# Substitutions in a nanobody against redox-active disulfide protein 1

The target was redox-active disulfide protein 1 from the Methanomada group.

Target sequence: MVKVEVFTSPMCPHCPAAKRVVEEVAKEMPIEVEYIDVTQNPQKAMEYGIMAVPTIVIDGEIEFIGAPTKEALIEAIKKRL

Starting nanobody, numbered sequentially along the chain: EVQLVESGGGLVQPGGSLTLSCAASGFTIRNYSLAWYRQAPGKKRELVAGVFIDGLELYMDSVKGRFTISRDNAKNSVYLQMNSLRAEDTAVYYCAAYDARRPRLEPDYWGQGTLVTVSS

All structures and binding outcomes here were predicted, and no measured affinities support them.

## 1. L58H

Computed binding went down with L58H in CDR2. The nanobody's Leu58 had rested against target Pro42 and Met46, a nonpolar surface that probably suited leucine better than the more polar histidine. The variant could not be placed reliably on the target, and the starting design remained the parent sequence, the best so far.

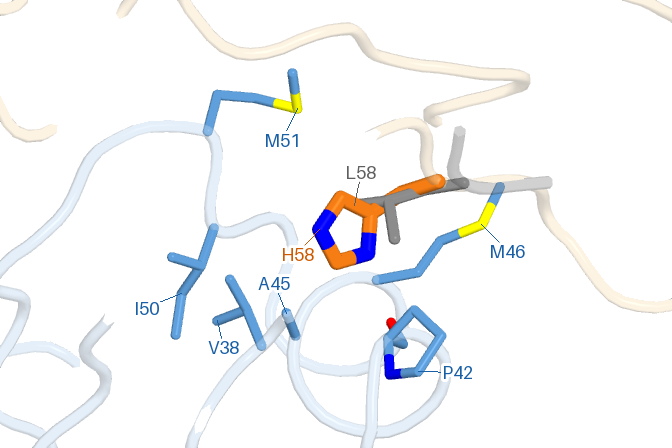
L58H near target Pro42 and Met46, with the old side chain gray, the new one orange and target residues blue. Each close-up shows one of several predicted models, with close polar atoms joined by dashes; only those that persist from model to model count as bonds in the text.

## 2. Y59I and P103L

Pairing Y59I in CDR2 with P103L in CDR3 lowered predicted affinity. Binder Tyr59 had only grazed target Gln43 and Met46, whereas Pro103 lay against target His14 and Val53. Losing the rigid proline may have loosened CDR3, but the modelled complex was uncertain and neither substitution was tested alone.

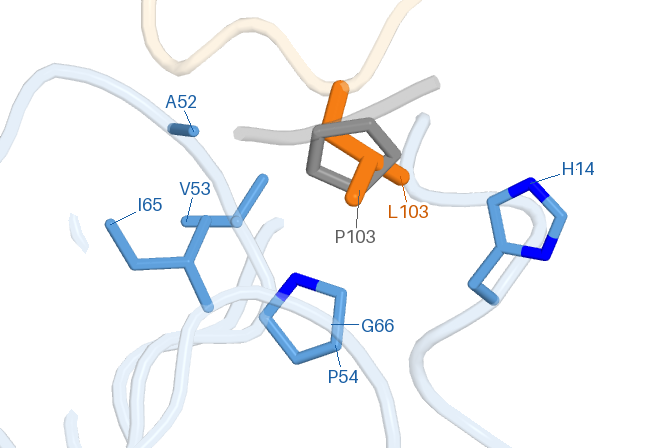
P103L near target His14, Val53 and Ile65.

## 3. D54E and L56I

The CDR2 substitutions D54E and L56I were predicted to stabilize the complex greatly, and this variant became the parent sequence. Binder Asp54 had simply leaned on target Met11. Glu54, longer by one methylene, hydrogen-bonded to target Ser9 and the Met11 backbone while fitting against Pro10, Met11 and Thr39. The extra reach probably let its carboxylate settle into this loop. At binder position 56, contact shifted from target Val38 and Thr39 to Thr39 and Pro42, so either substitution could have contributed.

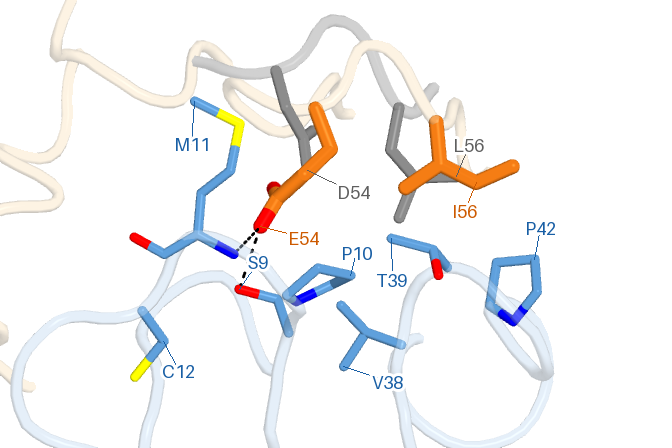
D54E and L56I near target Ser9, Met11, Thr39 and Pro42.

## 4. E54Q and Y59V

With E54Q and Y59V, predicted affinity was far lower. Glutamine has glutamate's length without its charge, which may have weakened the hydrogen bonds to target Ser9 and Met11. Binder Tyr59 had hardly met target Met46, but its replacement could also have mattered, and no dependable structure emerged.

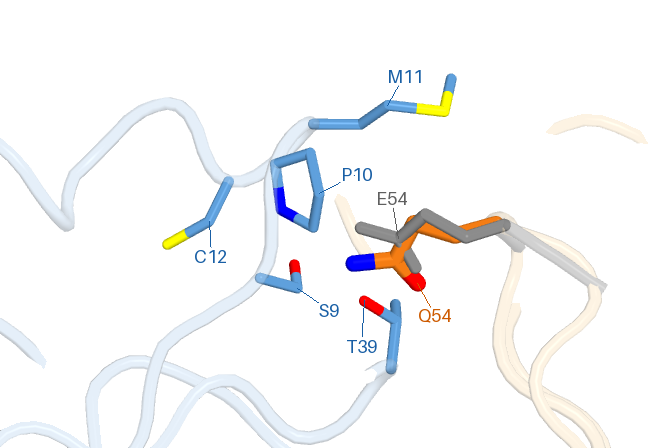
E54Q, laid onto the earlier design's pose, near target Ser9 and Met11.

## 5. V51A and L58W

The variant carrying V51A and L58W showed a steep fall in computed binding. Binder Leu58 had sat against target Met46 and Met51, while binder Val51 only brushed Met51. Tryptophan may have been too bulky beside the target's helix, although the variant's position was too uncertain to confirm this.

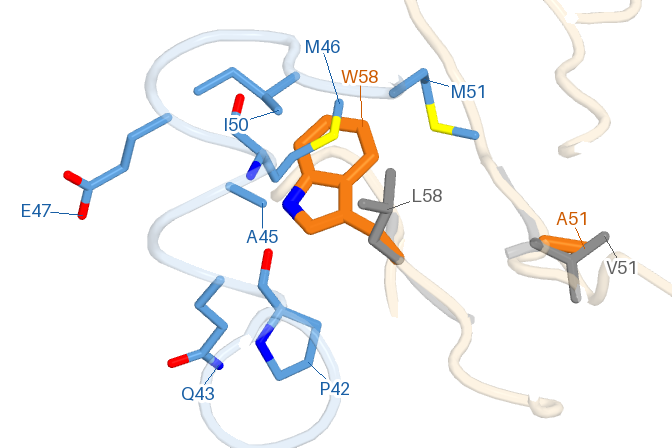
L58W and V51A, laid onto the earlier design's pose, near target Met46 and Met51.

## 6. E54D

On its own, E54D was predicted to destabilize the complex severely. Binder Asp54 kept the hydrogen bonds to target Ser9 and the Met11 backbone but lost contact with Pro10. Elsewhere, binder Leu58 traded target Met51 for Pro42, and binder Asp61 gained a hydrogen bond to target Gln43. Because the charge was unchanged, this variant pointed to side-chain length: the same hydrogen bonds apparently did not guarantee the same fit.

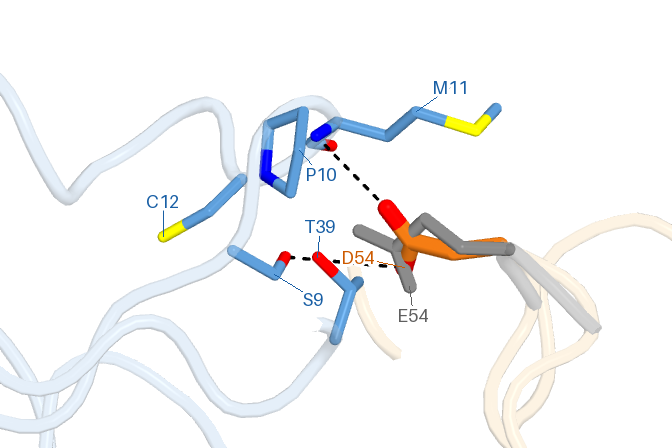
E54D near target Ser9, Pro10, Met11 and Thr39.

## 7. A35I and Y98D

Combining A35I in CDR1 with Y98D in CDR3 sent computed binding sharply down. Binder Tyr98 had pressed against target Met51, which Ala35 touched lightly. Putting a charge beside methionine, or crowding it with isoleucine, could explain the loss, but the new contacts could not be modelled with confidence.

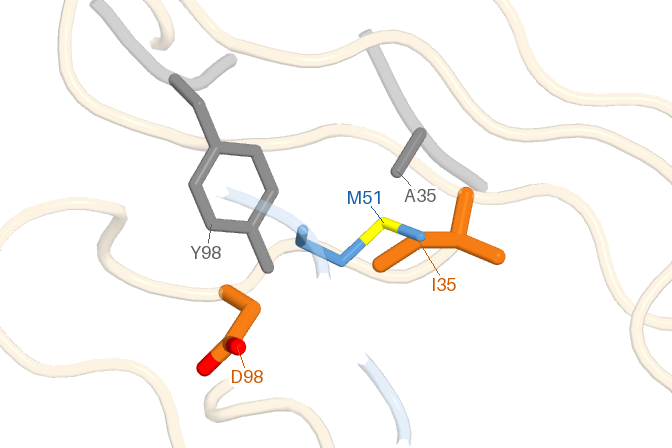
A35I and Y98D near target Met51.

## 8. I53V and A100I

Predicted affinity was higher with I53V in CDR2 and A100I in CDR3, and both entered the parent sequence. Binder Val53 preserved isoleucine's contact with target Met11. Binder Ile100 rested against target Pro13, which alanine had scarcely reached. That added nonpolar contact was a plausible source of the gain, though the substitutions were not separated.

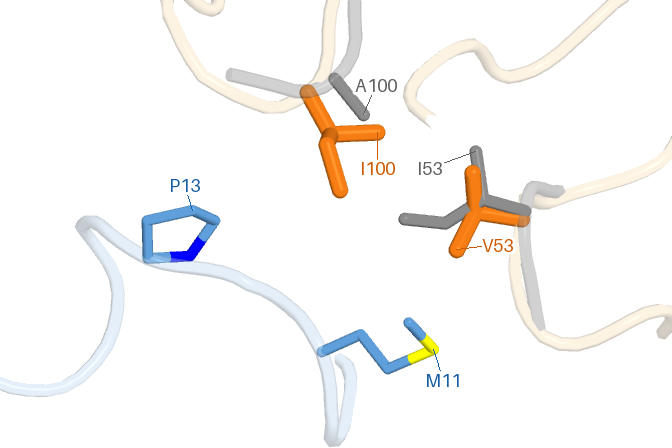
A100I and I53V near target Met11 and Pro13.

## 9. E54D and P103L

Together, E54D and P103L gave much lower predicted affinity. Binder Asp54 retained only the hydrogen bond to target Ser9, and Leu103 met target Ile65 in place of His14 and Val53. Binder Val53 also lost target Met11. New contacts, including a hydrogen bond from binder Ser33 to the target Met51 backbone, apparently did not compensate.

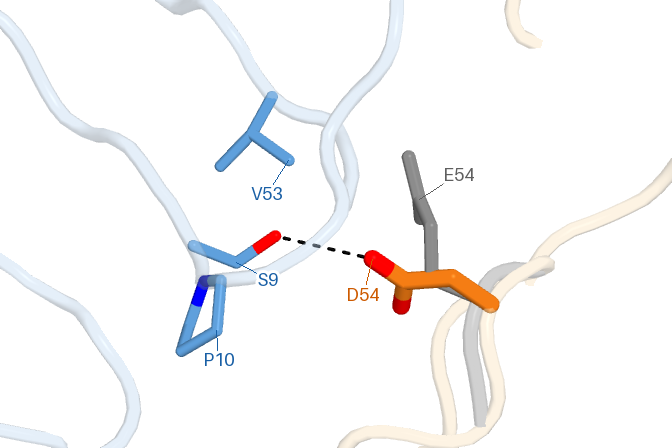
E54D, with the old binder laid onto the new pose, near target Ser9, Pro10 and Val53.

## 10. L58W and I100F

Computed binding dropped steeply with L58W and I100F. Binder Leu58 had contacted target Met46 and Met51, and Ile100 had contacted target Pro13. Aromatic rings may have overfilled either site, but there was no trustworthy arrangement to inspect.

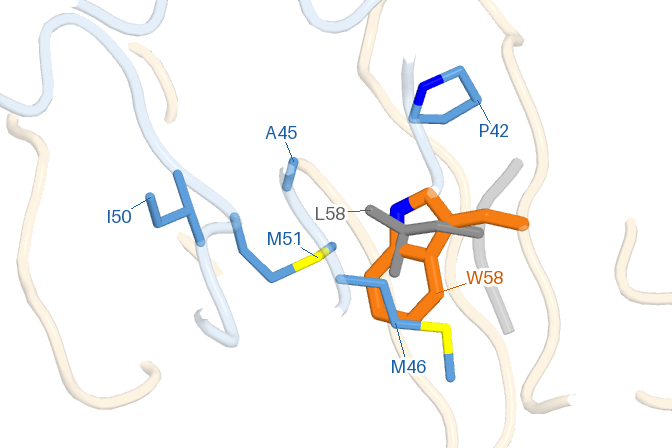
L58W near target Pro42, Met46 and Met51.

## 11. F52W and E54D

The CDR2 pair F52W and E54D was predicted to destabilize the complex substantially. Binder Trp52 kept phenylalanine's contacts with target Val38 and Met51 and added Ile50, Ala52 and Val53. However, Asp54 lacked glutamate's hydrogen bonds, and binder Ile100 left target Pro13. Broader contact at one site may have come at the expense of others.

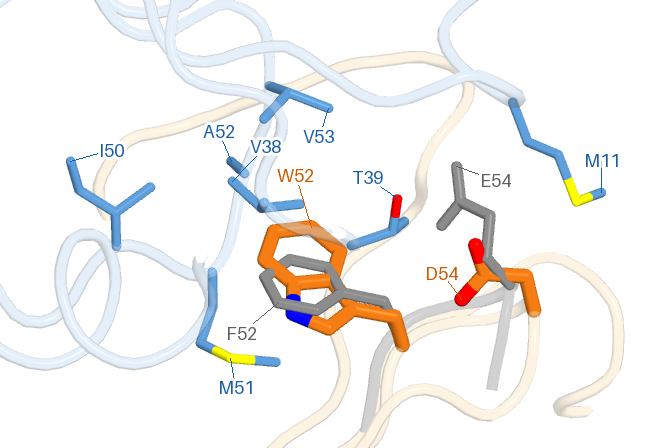
F52W and E54D near target Met11, Val38, Met51 and Val53.

## 12. S33N

Computed binding went up with S33N in CDR1, which joined the parent sequence. Binder Ser33 had only skimmed target Met51, whereas Asn33 hydrogen-bonded to its backbone. Loops often leave backbone groups available, and the longer amide side chain probably reached this one more easily. Binder Ala35 also gained contact with target Met51 and Phe52 with target Val53, while Leu58 exchanged target Met51 for Ala45.

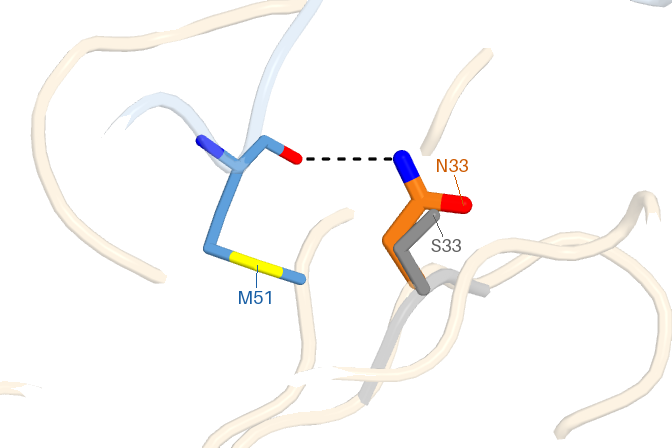
S33N near target Met51.

## 13. F52L and R104G

Introducing F52L and R104G left predicted affinity far lower. Binder Leu52 held target Val38 but lost Met51 and Val53. Position 104 in CDR3 made only glancing contact with target Ala52 and Ile65 before and after. The missing aromatic ring was the more visible explanation, although glycine could also have made CDR3 too flexible.

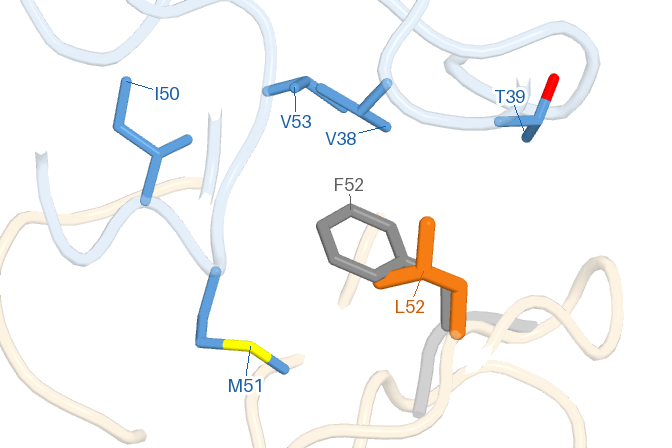
F52L near target Val38, Met51 and Val53.

## 14. N33D and F52W

With N33D and F52W, computed binding went far down. Binder Asp33 lost the hydrogen bond to the target Met51 backbone, perhaps because a carboxylate cannot donate one as an amide can. Binder Trp52 bonded to that backbone instead and reached target Pro42 and Ala45, but left target Val53. Binder Ala35 also lost Met51, and either substitution could have been responsible.

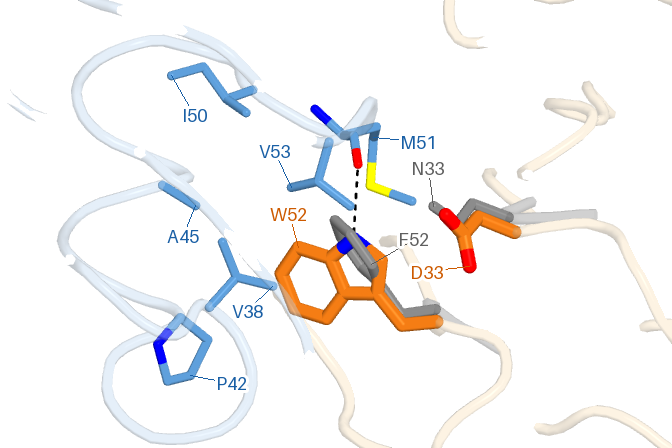
F52W and N33D near target Val38, Pro42, Ala45 and Met51.

## 15. E54D and I56L

Restoring the starting residues through E54D and I56L greatly reduced predicted affinity. Binder Asp54 kept its hydrogen bonds but lost target Pro10 and Thr39, while Leu56 added target Val38. This agreed with variant 6, where shortening the acidic side chain alone had been costly.

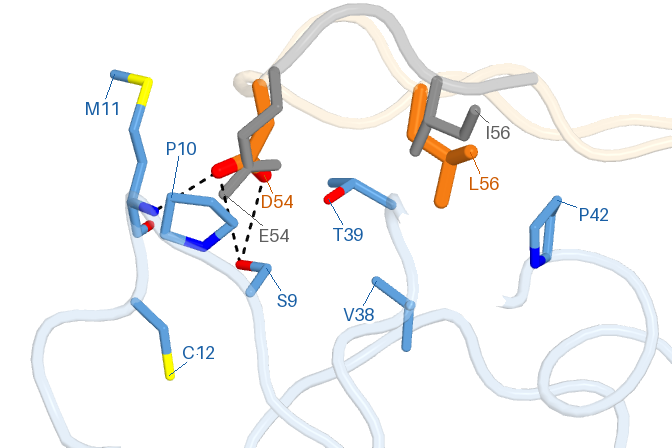
E54D and I56L near target Pro10, Met11, Val38 and Thr39.

## 16. E57M and P103L

E57M in CDR2, combined with P103L, was predicted to destabilize the complex strongly. Binder position 57 stayed at the fringe of target Pro42. Leu103 kept target His14 and Gly66 but lost Val53, again suggesting that proline fitted better. New hydrogen bonds from binder Asp61 and Lys64 to target Gln43 did not rescue the variant.

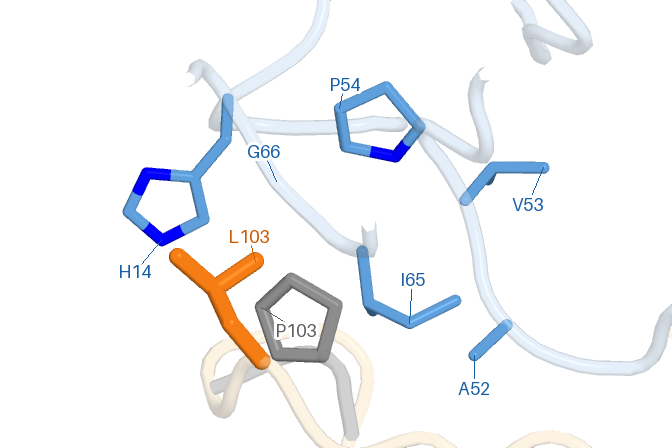
P103L near target His14, Val53 and Gly66.

## What the predictions favored

Variant 12 was the best overall. It carried S33N, I53V, D54E, L56I and A100I, with a confidently modelled interface and far higher predicted affinity than the start.

Final sequence: EVQLVESGGGLVQPGGSLTLSCAASGFTIRNYNLAWYRQAPGKKRELVAGVFVEGIELYMDSVKGRFTISRDNAKNSVYLQMNSLRAEDTAVYYCAAYDIRRPRLEPDYWGQGTLVTVSS

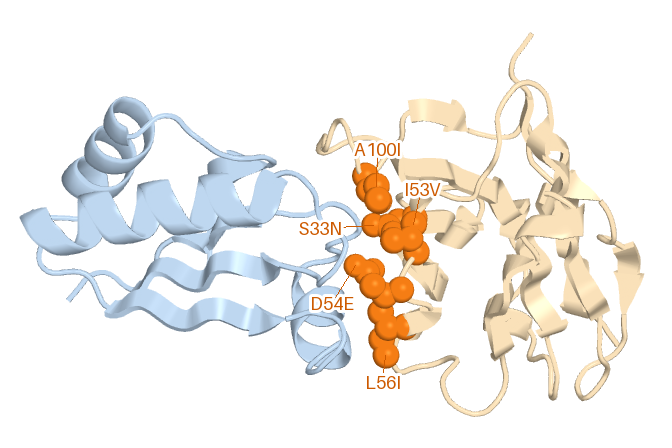
The final complex, with the target pale blue, the binder pale orange and side chains that differ from the start as orange spheres.

The clearest preference was for glutamate at binder position 54, long enough both to hydrogen-bond to and to lie against the target loop from Ser9 to Met11. Around target Met51, the predictions favored Asn33 for bonding to the backbone, with nonpolar contact from binder Ala35, Phe52, Tyr98 and framework Leu47.

Medium-sized aliphatic side chains covered the neighboring surfaces: binder Val53 on target Met11, Ile56 on Thr39 and Pro42, Leu58 along the helix bearing Met46, and Ile100 on Pro13. Binder Pro103 fitted against target His14, Val53 and Gly66. The backbone of binder Arg101 bonded to target His14 and Leu105 met target Ile65, though these, like Leu47, were never varied.

The predictions argued most directly against aspartate at binder position 54 and histidine at 58. Tryptophan at 52 or 58, leucine at 52 or 103, glutamine at 54 and aspartate at 33 or 98 also accompanied lower computed binding, but only in paired substitutions. Overall, the models favored side chains that matched the target in length and shape, and extra bulk or an extra hydrogen bond was no assurance of a gain.